# A minibinder for a Corynebacterium N-acetyltransferase

Target N-acetyltransferase: MTLVDKKNNDVSVSRNEAESRYEITYADAAKPAGFAEYLINDNDRIFYHTEIDDQFGGRGLASILVGEALKDTFPSGQVVVGLCPFVKGHVEKKGYDGAYRDGTKDDMAFIREMKR

Starting binder: NAESEANEAILRIIELQFELYYELHGPRLDARRLRRQYRQLMEEFRDDPDAQRVIRRRYRQLARLVRRQ

Folding the sequences together gives this model.
Amino acid sequence: MTLVDKKNNDVSVSRNEAESRYEITYADAAKPAGFAEYLINDNDRIFYHTEIDDQFGGRGLASILVGEALKDTFPSGQVVVGLCPFVKGHVEKKGYDGAYRDGTKDDMAFIREMKR
Amino acid sequence: NAESEANEAILRIIELQFELYYELHGPRLDARRLRRQYRQLMEEFRDDPDAQRVIRRRYRQLARLVRRQ
Repeated sequence: MTLVDKKNNDVSVSRNEAESRYEITYADAAKPAGFAEYLINDNDRIFYHTEIDDQFGGRGLASILVGEALKDTFPSGQVVVGLCPFVKGHVEKKGYDGAYRDGTKDDMAFIREMKR
Repeated sequence: NAESEANEAILRIIELQFELYYELHGPRLDARRLRRQYRQLMEEFRDDPDAQRVIRRRYRQLARLVRRQ
């Protein structure tokens, strides 16, 4: 399946389990153009930060990255927790057939503790 | 209504994102990273004036803290 940015350049999305993030990478690039970070708490996959490198802004990469991350999460049966505005925005605009809930202050506290 | 409640949830999540960003990076937060987040959020919510107002307000608050460093 071919994923393309708004300028019709090929991209791919992969899960980096060691870094607990999804990465979006242009074909033949050595480094990702962006990433969506998550942490797992019990059965919750808490998406808390999405970042695209400045040089690749305005190309629709965040939408592609988040969409593919949610597709990958769906078969796991985990609950997608939208603490990241890009994930919440995606679910509102595009929908999601899996389990979803909005992030809360408790989720933020969990992230804060895990990243100390 | 459900659409109104969803829009308020987006605003709350944007507020939490800036709080978390400050909590994780605080004294080491730099202007370039903060501007990157600002631009990405403004692009994502370009059709949502209420979200844009929250993003600008929180960006300005954090930008003042960064300048004091």

Every structure and outcome here comes from computed predictions of the interface, not from measurements.

## The strand around target His49

Suppose the binder carried Q37H/E43A. Would it bind more poorly? Yes, it is predicted to. Binder Gln37 rests against target His49, which histidine only grazes, and alanine loses binder Glu43's hydrogen bond to the target Gly58 backbone. Binder Gln17 also loses its bond to target Tyr48. Either mutation could be responsible.

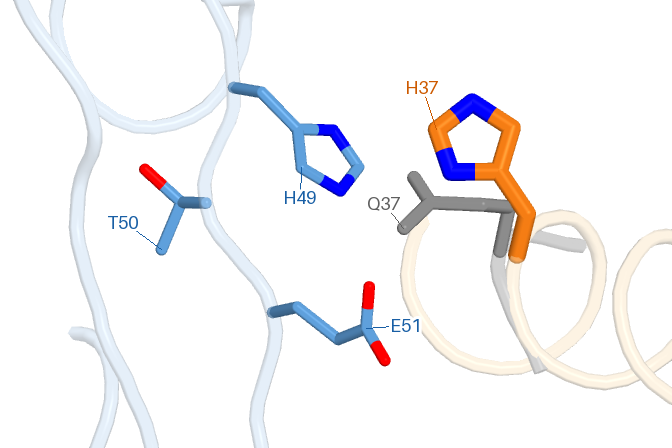
Q37H, with the old side chain gray, the new one orange, and target His49, Thr50 and Glu51 blue. Here and below, any dashes link polar atoms that lie close in one sampled model; a bond that most other predictions lack is treated as absent in the text.

Is the binder improved by Q37K? It appears not; predicted binding is far worse. Glutamine lies against target His49, whereas the lysine design cannot be placed reliably. A long, charged side chain may suit this spot poorly.

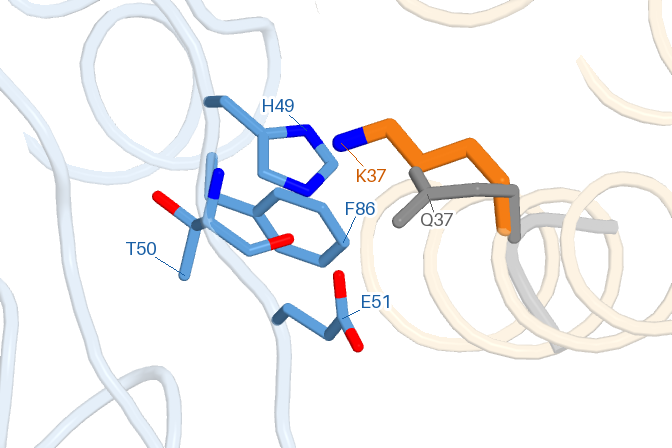
Q37K, overlaid on the earlier pose, beside target His49, Thr50, Glu51 and Phe86.

How does Q17E/Q40N compare with the running best in predicted affinity? It falls far short. Binder Gln17 and Gln40 hydrogen-bond to the backbones of target Tyr48 and Ile52, respectively. Both bonds vanish and the binder sits differently. Glutamate's side chain cannot donate a hydrogen bond and adds a charge, which may contribute, but neither mutation is isolated.

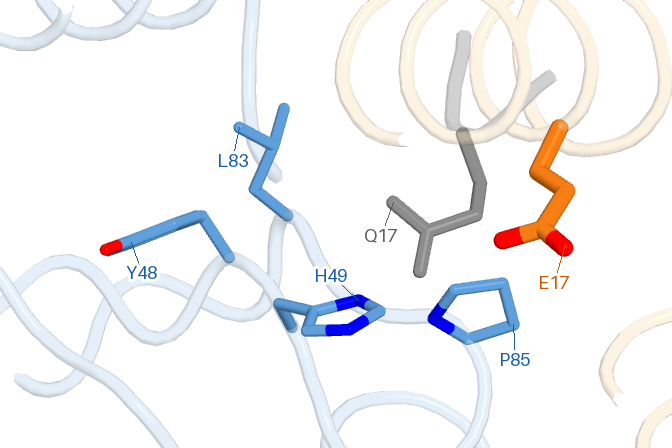
Q17E near target Tyr48, His49, Leu83 and Pro85.

What is the binding outcome of Y21I/Q40Y? Impaired binding is predicted. Binder Tyr40 keeps glutamine's contacts and adds a hydrogen bond to the target Asp54 backbone, while position 21 loses its faint touch on target His49. The contacts do not readily explain the decline.

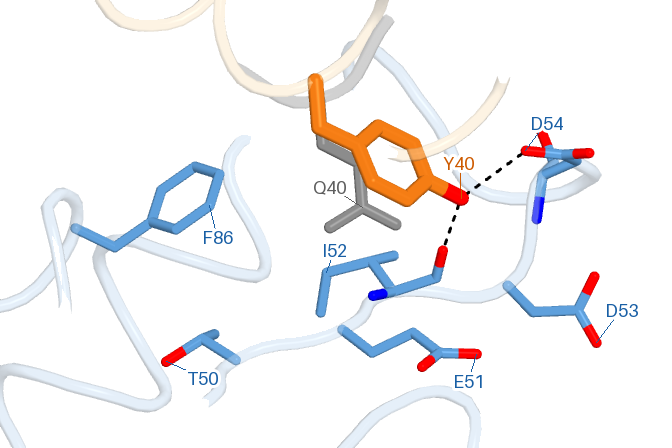
Q40Y beside target Glu51, Ile52, Asp54 and Phe86.

## Target Pro85, Phe86 and the neighbouring strand

Is the predicted effect of I14L on affinity positive, negative or null? Negative. Both side chains lie against target Pro85, so no lost contact explains it. Isoleucine's particular shape may fit the proline ring better.

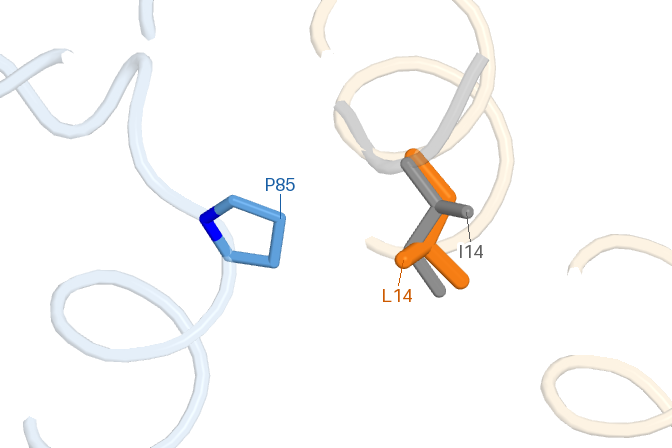
I14L beside target Pro85.

Suppose L41I were present. Would this be a poorer binder? Yes, a much poorer one in the prediction. Binder Leu41 spans target Pro85 and Phe86, but isoleucine keeps only Phe86, and packing against target Arg112 and Glu51 loosens elsewhere. Branching nearer the backbone may disturb how the helix settles.

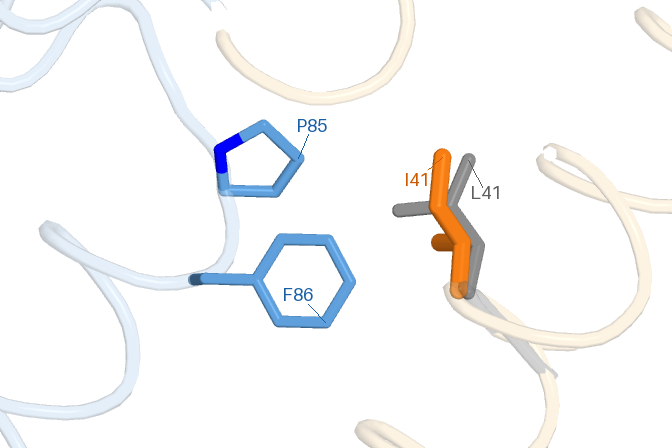
L41I beside target Pro85 and Phe86.

Is the binder improved by R36F/E44M? It appears not; modelled binding worsens. Binder Arg36 forms salt bridges with target Glu51 and Asp54. Phenylalanine finds packing nearby but cannot pair with these acids, and binder Arg32 replaces Arg39 in bridging to Asp54. Binder Met44 keeps glutamate's contacts and adds target Gly89. Lost charge pairing is a plausible cause, though either mutation may contribute.

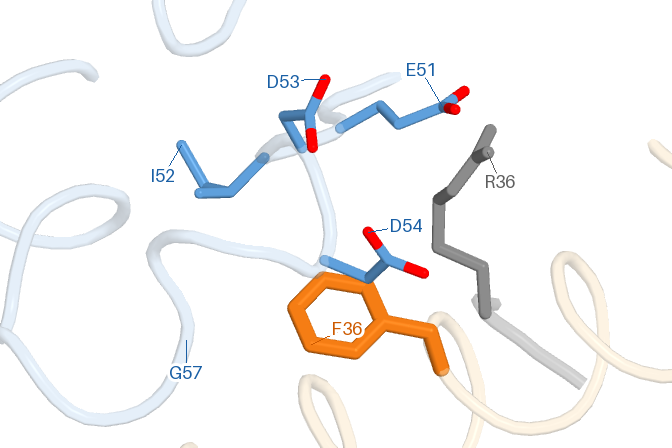
R36F among target Glu51, Ile52, Asp53, Asp54 and Gly57.

How does the expected affinity of Q17V compare with the running best? It matches closely, and the mutation is not kept. Valine loses the hydrogen bond to target Tyr48 but stays against Pro85. Binder Ile13 now reaches target Cys84, and binder Gln37 bonds to the target Thr50 backbone, perhaps compensating.

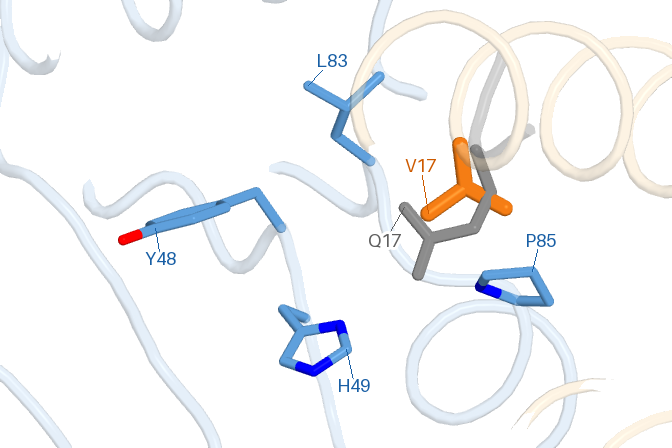
Q17V near target Tyr48, His49, Leu83 and Pro85.

What binding outcome follows from Y21T? Severely impaired binding is predicted. Binder Tyr21 only brushes target His49, yet with threonine no dependable binding arrangement emerges. That light contact does not explain the loss; the ring might support the binder's own fold.

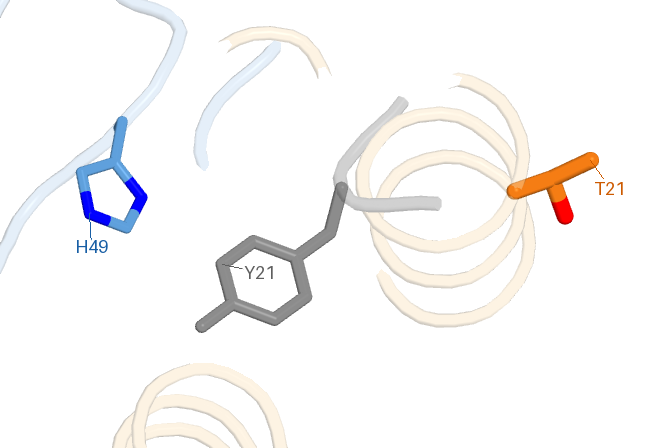
Y21T, overlaid on the earlier pose, beside target His49.

Is the computed effect of I13L/Q17F on affinity positive, negative or null? Negative. At binder position 13, leucine trades target Pro85 and Asp102 for Gly82 and Gly103. Binder Phe17 keeps target Pro85 but lacks the bond to Tyr48. Valine lost that bond without penalty, so altered packing at either position seems the likelier cause.

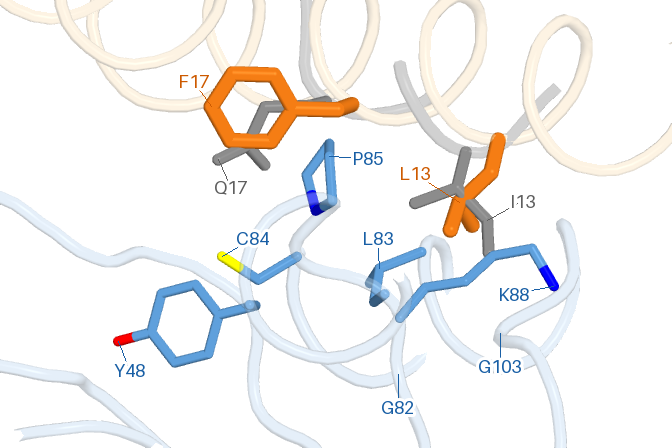
I13L/Q17F among target Tyr48, Gly82, Leu83, Pro85, Lys88 and Gly103.

## From target Met108 across to Ile52

Suppose L16M were present. Would this be a poorer binder? No, it is predicted to be better, and it replaces the starting design as the running best. Methionine keeps leucine's contacts with target Leu83, Thr104 and Lys105 and reaches Met108, which binder Leu20 releases. Its longer, flexible side chain may follow this surface more comfortably.

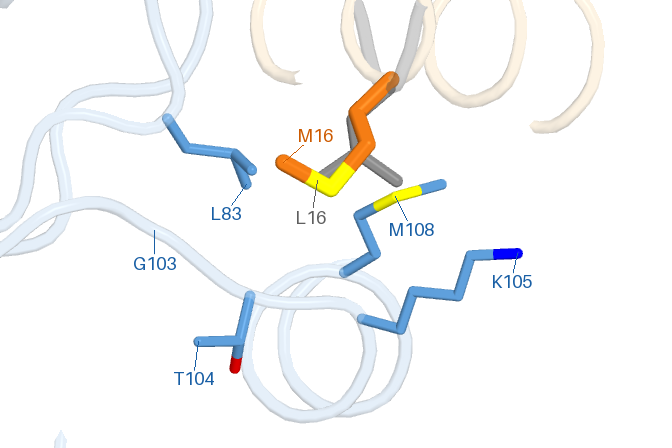
L16M beside target Leu83, Thr104, Lys105 and Met108.

Is this new running best improved by M16N/Q40I? It appears not; predicted binding hardly changes, and neither mutation is kept. Binder Asn16 retains only target Met108, while binder Ile40 retains only target Phe86 and loses the bond to Ile52. The thinner contacts do not explain why the design holds up.

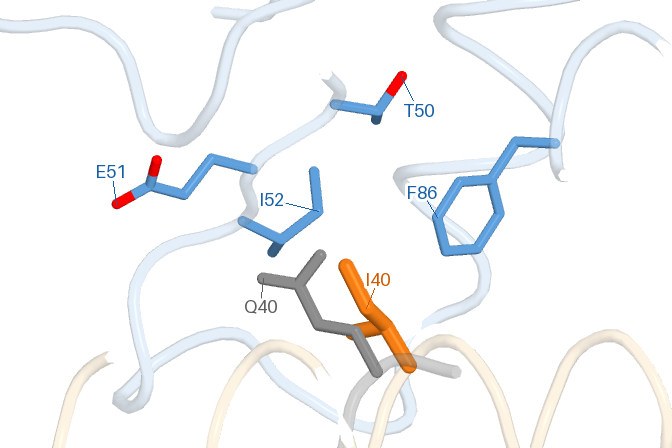
Q40I near target Thr50, Glu51, Ile52 and Phe86.

How does A6R/Q40W compare with the running best in modelled affinity? It falls far short. Binder position 6 only skims target Lys88 and Glu92 with either residue. Binder Trp40 stays against target Ile52 and Phe86 but loses Glu51 and the backbone hydrogen bond. The bulky ring may fit badly, although an effect of the arginine cannot be excluded.

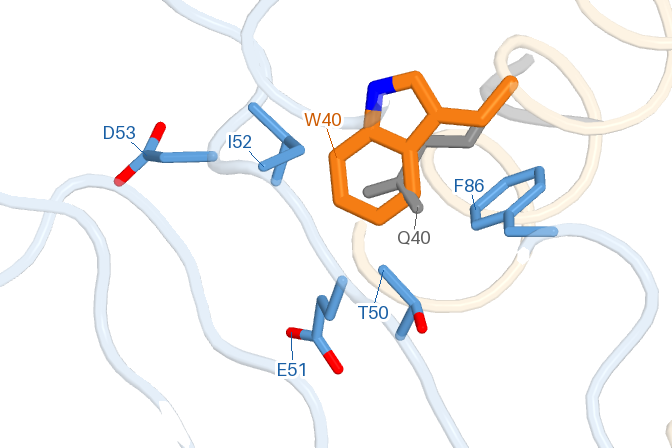
Q40W near target Glu51, Ile52, Asp53 and Phe86.

## Along the binder's first helix

What is the binding outcome of I14V? Weaker binding is predicted. Valine still meets target Pro85, as isoleucine does, but is one carbon smaller and may fill the space less well.

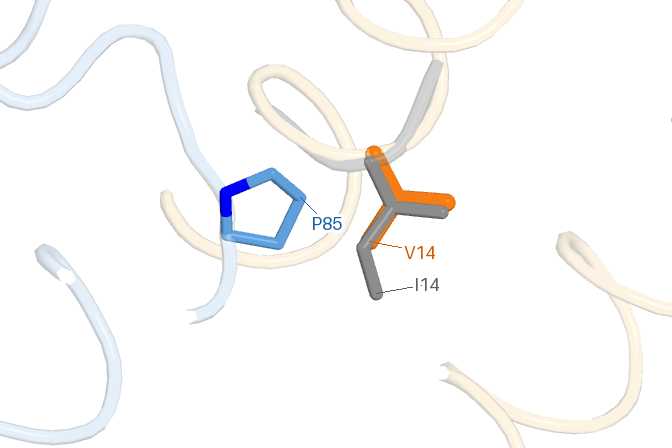
I14V beside target Pro85.

Is the expected effect of L24Y/R32S on affinity positive, negative or null? Negative. Binder Leu24 touches target Tyr48 and Lys115, while tyrosine keeps only Lys115. Binder Ser32 loses arginine's marginal contact with target Asp54. Either poorer packing or the removal of a positive charge near that acid could matter.

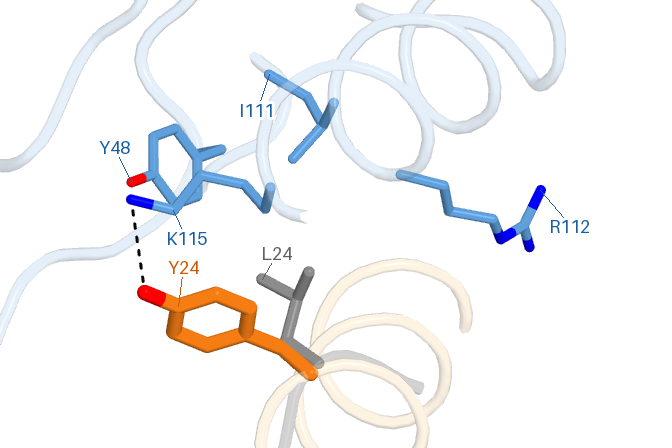
L24Y among target Tyr48, Ile111, Arg112 and Lys115.

Suppose I14W were present. Would this be a poorer binder? Yes, far poorer by prediction. Tryptophan still meets target Pro85, but binder Phe45 loses that proline, binder Leu24 leaves target Tyr48, and binder Glu44 loses its backbone bond to target Lys93. Although binder Ile10 gains contacts, the large ring seems to unsettle both helices.

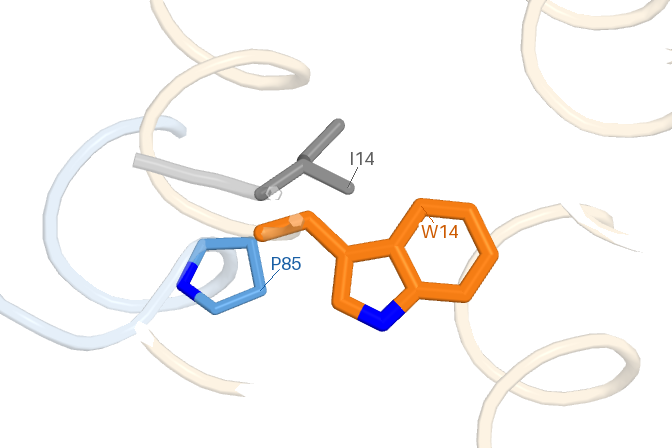
I14W beside target Pro85.

## Both binder helices around target Pro85 and Phe86

Is the binder improved by I10L/Q40N? It appears so in the prediction, and both mutations join L16M in the running best. Binder Leu10 keeps target Lys88 and adds Pro85. The shorter binder Asn40 gives up target Glu51 but keeps Phe86 and the bond to the Ile52 backbone. Neither mutation can be credited alone, but asparagine is tolerated here, which points toward Q17E, or the pairing, as the earlier difficulty with Q17E/Q40N.

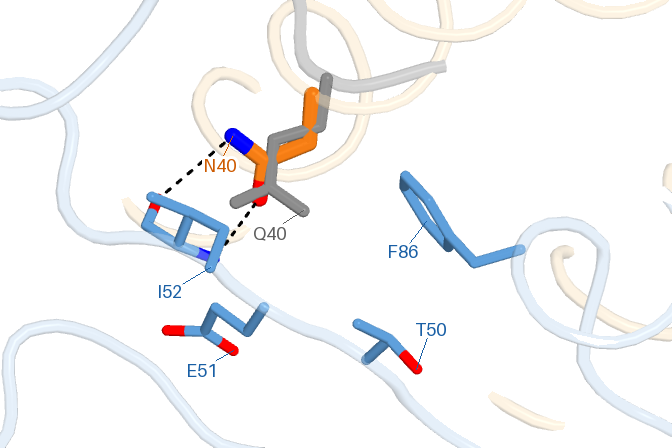
Q40N near target Thr50, Glu51, Ile52 and Phe86.

How does E19G/E44L compare with the running best in predicted affinity? It falls far short. Binder Gly19 nearly loses glutamate's contact with target Met108. Binder Leu44 adds target Pro85 to Phe86, but binder Leu10 loses that proline and binder Ile13 loses target Leu83 and Cys84. Glycine may weaken the helix, or leucine may disturb the packing.

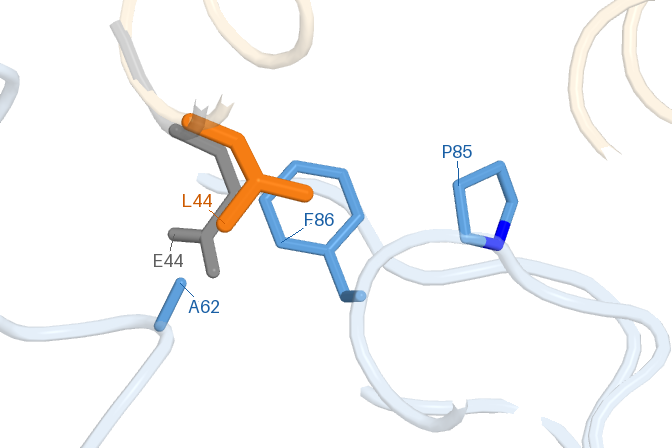
E44L near target Ala62, Pro85 and Phe86.

## What this target wants

The best design overall carries I10L/L16M/Q40N. Its interface is modelled with confidence, and its predicted binding is far better than that of the starting design.

Final binder: NAESEANEALLRIIEMQFELYYELHGPRLDARRLRRQYRNLMEEFRDDPDAQRVIRRRYRQLARLVRRQ

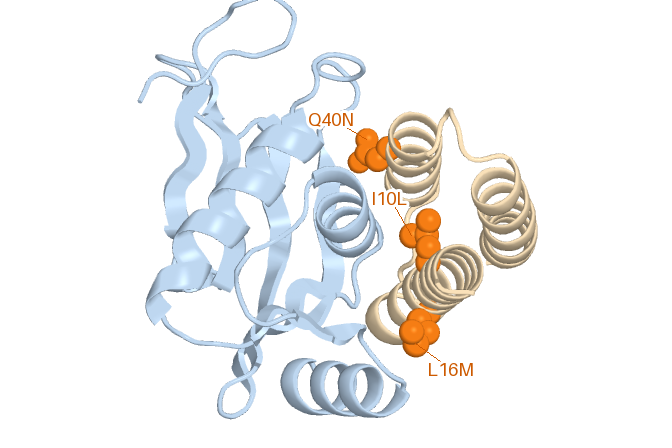
The final complex, with the target pale blue, the binder pale orange and the I10L/L16M/Q40N side chains as orange spheres.

The predictions favor a closely fitted hydrophobic cluster around target Pro85, built from binder Leu10, Ile13, Ile14, Leu41 and Phe45. Shape appears to matter: isoleucine at 14 outperforms leucine, valine and tryptophan, while leucine at 41 far outperforms isoleucine. Toward the target helix bearing Met108, they favor a flexible binder Met16, alongside the nonpolar Leu20 and Leu24.

On the polar side, the favored design sets neutral amides, binder Gln37 and Asn40, against the target strand from His49 to Ile52. Binder Arg36 pairs with target Glu51, and binder Glu23 with target Arg112. Binder position 17 accepts glutamine or valine, and Tyr21 is worth keeping despite its modest contact.

The predictions disfavor lysine at binder position 37 and threonine at 21. With less certainty, because the mutations come in pairs, they also disfavor glutamate at 17, glycine at 19, large aromatic rings at 24, 36 or 40, and hydrophobic replacements for Glu44.